# A nanobody against a helical face of a DUF4286 protein

A surface that mixes acidic and hydrophobic side chains poses a chemical problem: a binder has to cover the greasy parts without stripping water from charges it cannot compensate. The site here, on a DUF4286 domain-containing protein from Sporocytophaga, was such a surface, mostly helical with a little adjoining strand. Nothing was tested at the bench, and all structures and effects on binding are computed predictions.

Target sequence: MIIYNLTLVSLPEIQTKVLSEIKSNYIPALQKNKHGLNHKVMKVLSGEGNESTFALQVSFESQDNYISFIDTYEYILIEEIQKKFPNQVMPFATLLEEL

Starting nanobody: EVQLVESGGGLVQAGGSLGLSCSASGLSVSSSSTGWYRQAPGKQREFVARIFTDGSTNYADTVKGRFTISRDNAKNTVYLQMNSLKPEDTAVYYCSSFDYLFRLYWGQGTLVTVSS

This is the structural model for those sequences.
Amino acid sequence: MIIYNLTLVSLPEIQTKVLSEIKSNYIPALQKNKHGLNHKVMKVLSGEGNESTFALQVSFESQDNYISFIDTYEYILIEEIQKKFPNQVMPFATLLEEL
Amino acid sequence: EVQLVESGGGLVQAGGSLGLSCSASGLSVSSSSTGWYRQAPGKQREFVARIFTDGSTNYADTVKGRFTISRDNAKNTVYLQMNSLKPEDTAVYYCSSFDYLFRLYWGQGTLVTVSS
Repeated sequence: MIIYNLTLVSLPEIQTKVLSEIKSNYIPALQKNKHGLNHKVMKVLSGEGNESTFALQVSFESQDNYISFIDTYEYILIEEIQKKFPNQVMPFATLLEEL
Repeated sequence: EVQLVESGGGLVQAGGSLGLSCSASGLSVSSSSTGWYRQAPGKQREFVARIFTDGSTNYADTVKGRFTISRDNAKNTVYLQMNSLKPEDTAVYYCSSFDYLFRLYWGQGTLVTVSS
């Protein structure tokens, strides 16, 4: 299982709005456009006390499904986040393999 | 060291054709997913086409039916045949490749100019 893990770092005062966008907009749009098998949002508990961090995880069955997501949709997702939260949310992606 | 080197860019009239090549070294195109992106002045880089390791392909809607991606494993090269070119196809074309470890590589780009 391949997991696209999108870390979203923001100031604590906007964390409720960021979470609301993840649940109400980003995850439903991923589902509607059929990107990924599973979609999870988690709060990162360890870290800087003056930051709020969420992890949006999207699982893929294959490398090809992940690459298609990168080619056709990932940039739209990042653009939507940056438009909604200009200079307020730092997105940072990592790719994980479930062992 | 992985290198991707694009070639074949140039000036072409609208309605014309142009073939691009992406020569790879330090990775094998037979075991990677190699494709093309383009960036027009003042615009974001956009996906054009990709050929996957199994030979299947994906195209952006804006180029479907006009562009063809292909691969020559013996030459370690991926090709983009561009037909029925339009002025809006004017861009720097970048080769991109995912290796078997999901690492993403880019070439330096080749300029395609389509004049009316």

Residues are numbered sequentially along each chain, without an antibody numbering scheme.

In the starting model, the nanobody's CDR2 lay against target D64, I67 and D71, while CDR3 reached target Q63, Y66, I67 and I70 and the strand residues I2 and L95. Framework Y37 and F47 also met target D71. Every replacement below was made in the nanobody, on the current lead, which was initially the starting design.

## CDR1 and CDR2 along the helix

The first candidate, R50M+D54R in CDR2, was strongly disfavored by the calculation. R50 had packed on target I67 and formed a salt bridge with D71, while D54 sat near the like-charged target D64. No reliable complex emerged. Methionine cannot form that salt bridge, a loss that may have outweighed any relief of repulsion, but the two replacements were not separated.

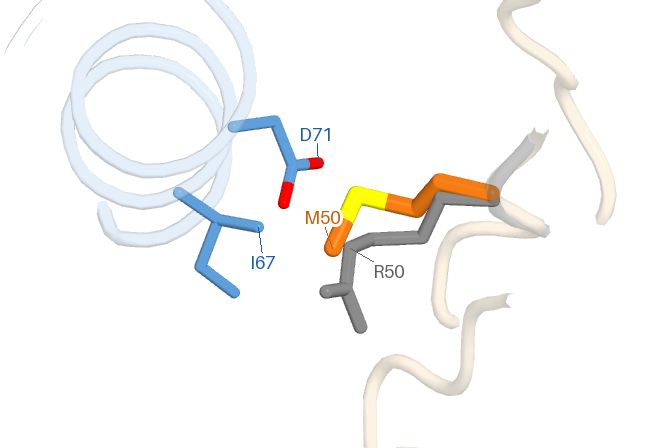
R50M overlaid on the earlier design's pose near target I67 and D71, with the old side chain gray, the new one orange and target residues blue. The close-ups each come from a single predicted structure, whose polar contacts are dashed; the text follows the consensus of the predictions, so the two can differ.

With S33P+Y100E, predicted affinity rose, and this became the current lead. In CDR1, S33 had only grazed target D64 and I67, whereas proline packed on I67. Position 100 in CDR3 merely brushed target Q63 before and after. The new nonpolar contact was a plausible cause, although the gain belonged to the pair.

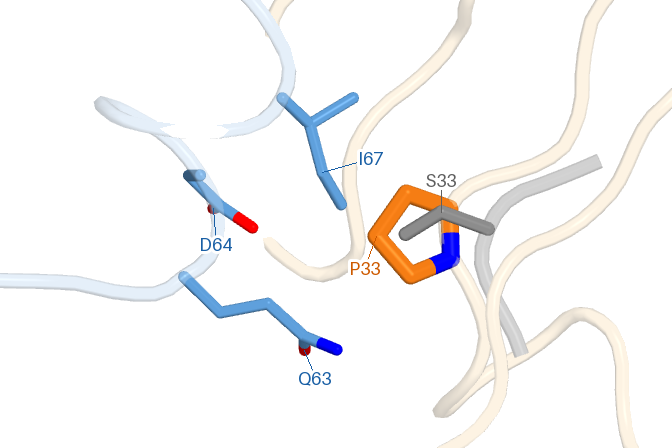
S33P beside target Q63, D64 and I67.

P33V was predicted to weaken binding greatly. Proline had rested on target I67, but the valine variant could not be placed with confidence. Since valine is also nonpolar, and serine had been tolerated, its branched shape may have fitted poorly here.

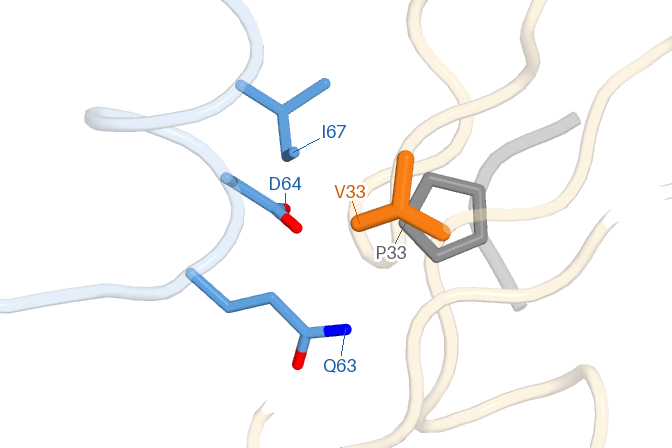
P33V beside target Q63, D64 and I67.

R50K proved far inferior by the score. Lysine kept the positive charge that had paired with target D71, yet gave no trustworthy pose. Arginine's longer reach and flat, multiply hydrogen-bonding guanidinium probably mattered as well as its charge.

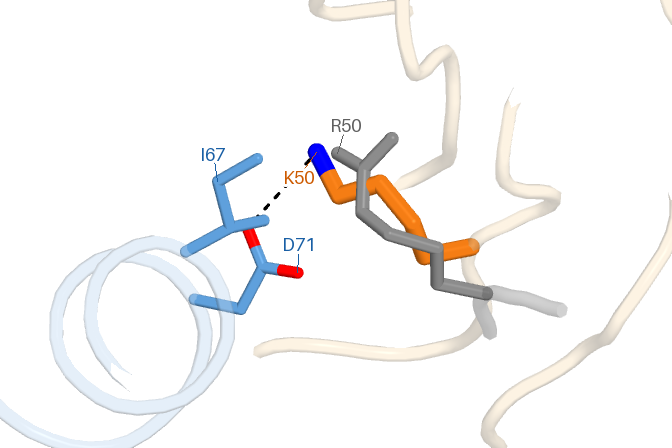
R50K beside target I67 and D71.

## CDR3 at the strands, CDR2 at the helix

F102W in CDR3 left predicted affinity essentially unchanged and was not kept. Tryptophan retained phenylalanine's contacts with target I2, Q63, Y66 and L95 and added S62, while the nanobody's N58 lost a hydrogen bond to target S68. The larger ring fitted but brought no net benefit.

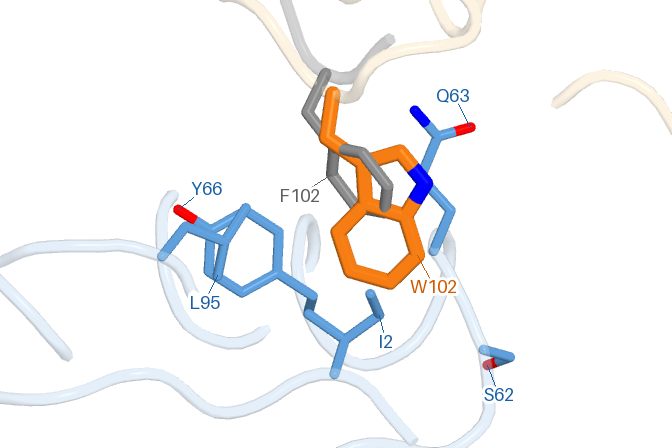
F102W among target I2, S62, Q63, Y66 and L95.

Predicted affinity fell steeply with R50L, and no convincing complex was found. Leucine might in principle have covered target I67 as arginine had, but it offered nothing to the D71 carboxylate.

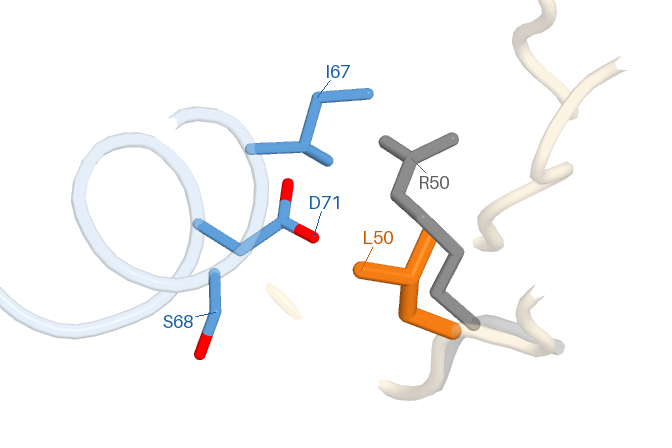
R50L overlaid on the earlier design's pose near target I67, S68 and D71.

The calculation favored F102M, which joined the current lead. Methionine kept target Q63, Y66 and L95 and traded I2 for I67, although the nanobody's D99 lost its backbone hydrogen bond to Q63. A flexible nonpolar chain may have settled between helix and strand more easily than a rigid ring; the contacts alone did not clearly explain the gain.

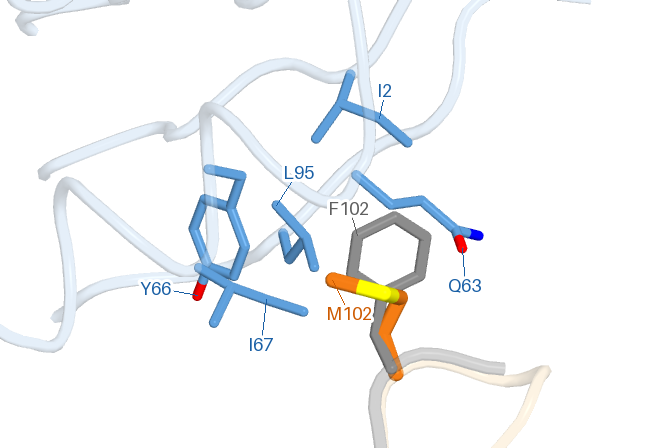
F102M among target I2, Q63, Y66, I67 and L95.

F98L, also in CDR3, was predicted to strengthen binding and was carried forward. In the current lead, phenylalanine had packed only on target I67. Leucine packed on Q63, Y66 and I67 and made a backbone hydrogen bond to Q63.

The change spread to other loops: nanobody S31 and T53 gained backbone hydrogen bonds to target Q63 and D64, respectively, and P33 gained packing on Q63, while M102 let go of I67. The smaller side chain apparently allowed all three loops to seat more closely on the helix.

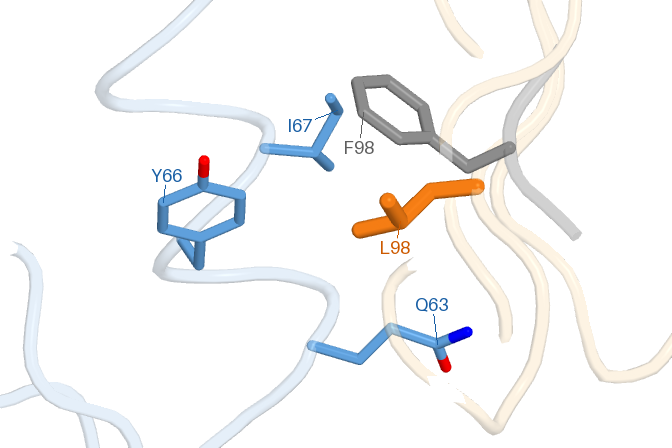
F98L against target Q63, Y66 and I67.

## The loops around target Q63, D64 and D71

R50M, now on its own, was far inferior by the score. Arginine's packing on target I67 and D71 and its salt bridge gave way to an uncertain pose. A long, flexible chain was evidently insufficient without the charged head.

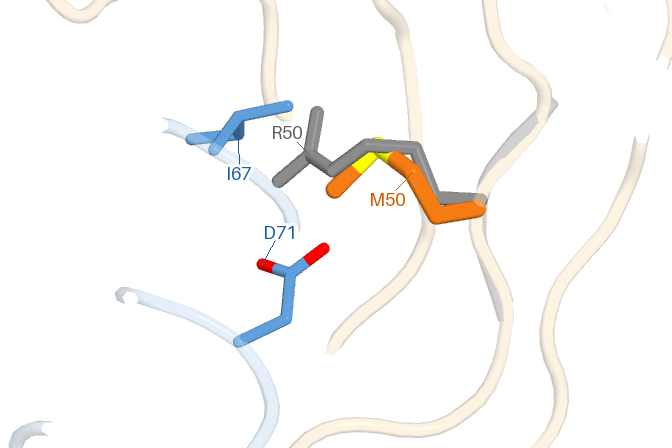
R50M overlaid on the earlier design's pose near target I67 and D71.

The pair P33S+D99E was heavily disfavored by the calculation. P33 had packed on target Q63 and I67, and D99 was again making its backbone hydrogen bond to Q63. With no dependable model of the variant, the loss could not be assigned to either replacement.

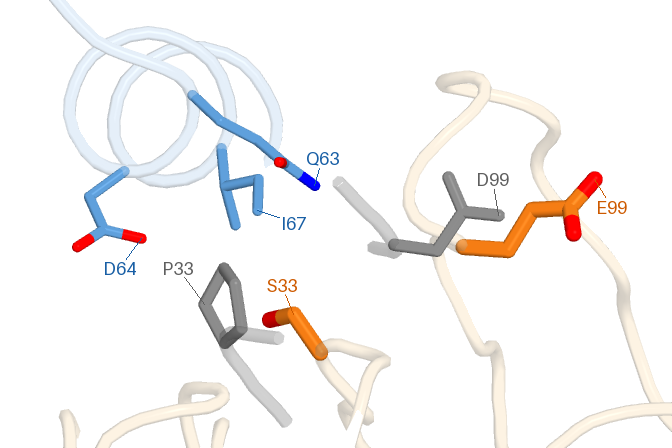
P33S+D99E near target Q63, D64 and I67.

F52N in CDR2 lowered predicted affinity. The phenyl ring had covered target D64, I67 and S68. Asparagine still packed on D64 and hydrogen-bonded to S68, but no longer reached I67. An added polar bond seemed poor payment for lost hydrophobic cover.

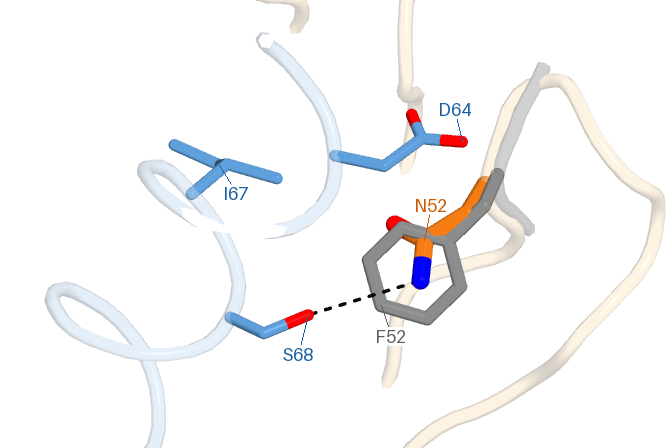
F52N beside target D64, I67 and S68.

R50L+M102P was predicted to weaken binding severely, and its pose was unresolved. It removed the salt bridge to target D71 along with the methionine that now lay on target I2, Q63, Y66 and L95. R50L had already been very costly alone, so this revealed little about proline at 102.

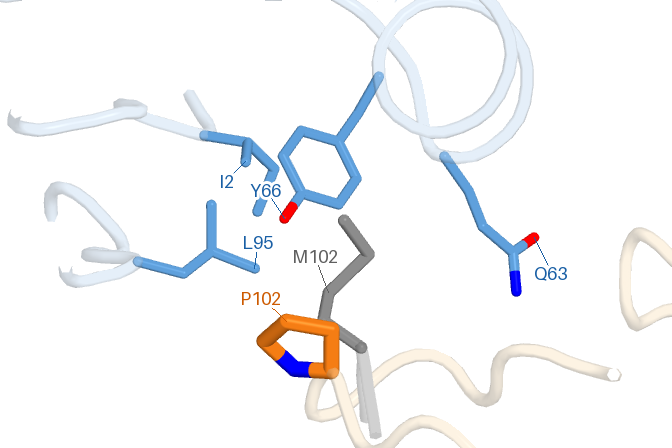
M102P overlaid on the earlier design's pose near target I2, Q63, Y66 and L95.

For S31K+D54F, predicted affinity dropped sharply. S31 had made a backbone hydrogen bond to target Q63, and D54 had remained close to target D64. Removing that like-charge pairing might seem helpful, but no credible complex formed. Either bulkier side chain could have crowded the helix.

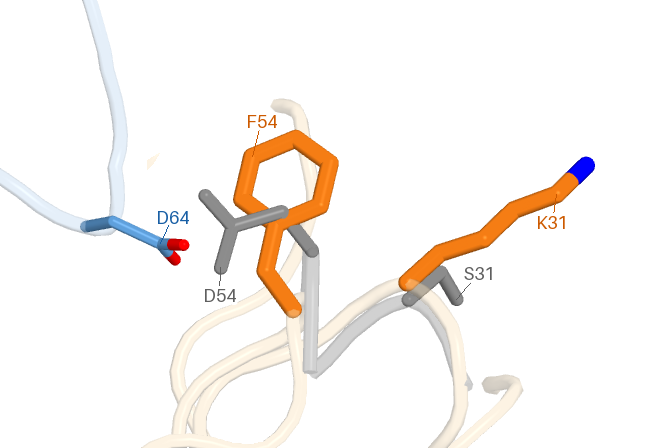
S31K+D54F near target D64.

## CDR3 and its neighbors on the helix

The calculation strongly disfavored L98Q. Glutamine kept packing on target I67 but lost leucine's contacts with Q63 and Y66. Nanobody S31 and P33 lost their hold on Q63, and T53 its backbone hydrogen bond to D64; a regained bond from nanobody N58 to target S68 did not compensate. A polar amide apparently could not support the close seating that leucine allowed.

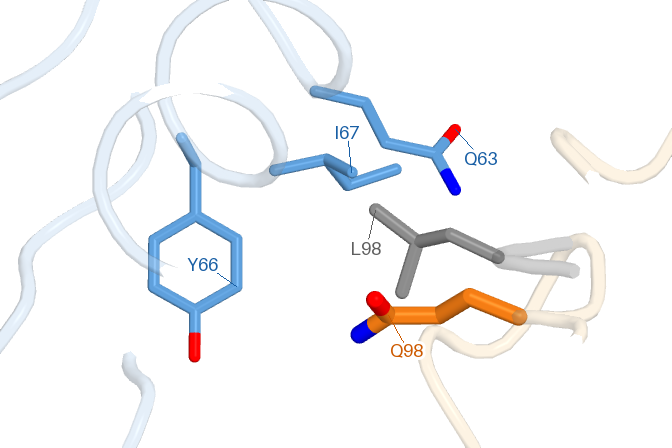
L98Q against target Q63, Y66 and I67.

R50K+T53N was much inferior by the score and yielded no reliable pose. Besides altering the salt bridge to target D71, it replaced a threonine that packed on target D64 and hydrogen-bonded to it through both backbone and side chain. Given the earlier R50K result, the effect of T53N remained unknown.

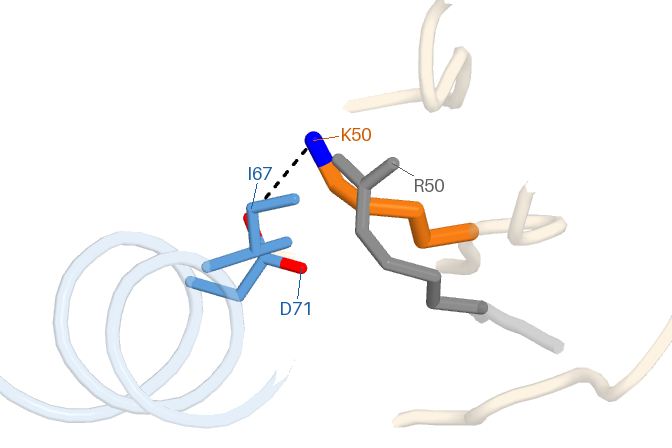
R50K beside target I67 and D71.

L98S+D99G brought a large fall in predicted affinity. Serine hydrogen-bonded to target Q63 and touched I67, but lacked leucine's packing on Q63 and Y66. Glycine hardly reached Q63, and the backbone hydrogen bonds from nanobody positions 99 and 31 disappeared. Lost nonpolar bulk and a looser loop could both have contributed.

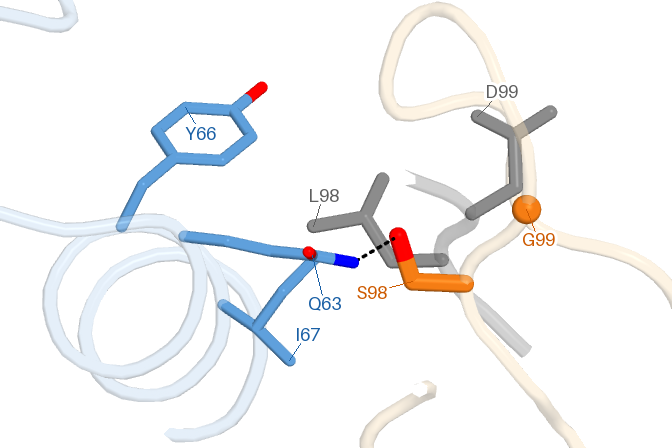
L98S+D99G near target Q63, Y66 and I67.

P33S+E100T was disfavored by the calculation. Serine only skimmed target Q63, D64 and I67, where proline had packed on Q63 and I67, and nanobody S31 lost its backbone hydrogen bond. Position 100 stayed peripheral, which pointed toward the proline without isolating it.

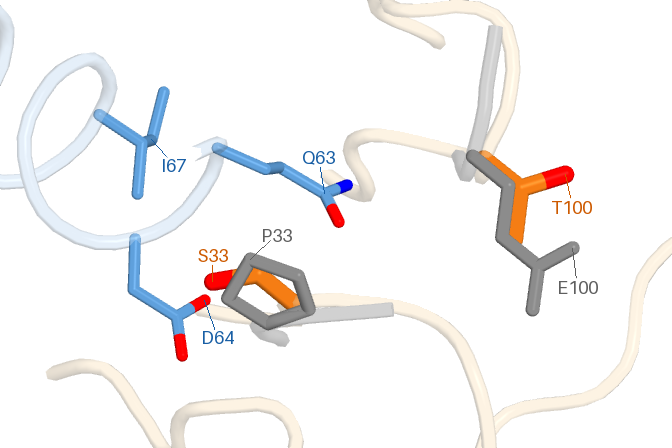
P33S+E100T near target Q63, D64 and I67.

## What this target wants from a binder

The best design carried S33P+F98L+Y100E+F102M. It was far superior to the start by the score, with a confidently modelled interface.

Final nanobody: EVQLVESGGGLVQAGGSLGLSCSASGLSVSSSPTGWYRQAPGKQREFVARIFTDGSTNYADTVKGRFTISRDNAKNTVYLQMNSLKPEDTAVYYCSSLDELMRLYWGQGTLVTVSS

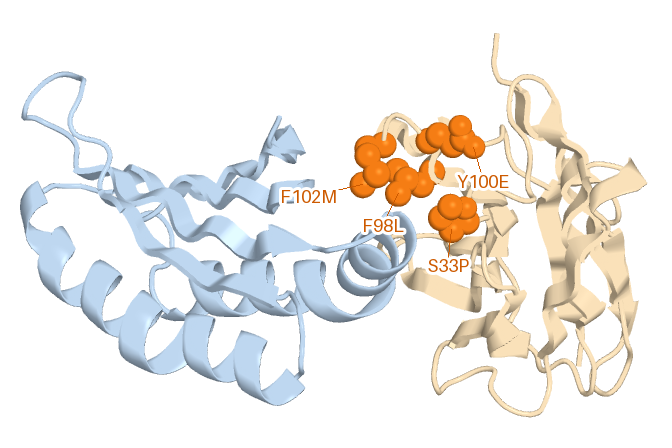
The whole final complex, with the target pale blue, the nanobody pale orange and side chains that differ from the start as orange spheres.

The predictions favored arginine at nanobody position 50, paired with target D71, which framework Y37 and F47 also contacted. Lysine, methionine and leucine were all poor substitutes. Around target I67 they favored well-shaped nonpolar cover: proline at 33, phenylalanine at 52 and leucine at 98. Leucine also came with a network of backbone hydrogen bonds to target Q63 and D64, involving nanobody positions 31, 53, 98 and 99.

At 102, facing target I2, Y66 and L95, flexible methionine was preferred to either aromatic tried. Position 100 made little contact, and the value of changing D54 alone was never tested. The predictions argued against valine at 33, polar replacements at 52 and 98, and trading hydrophobic packing for a single new hydrogen bond.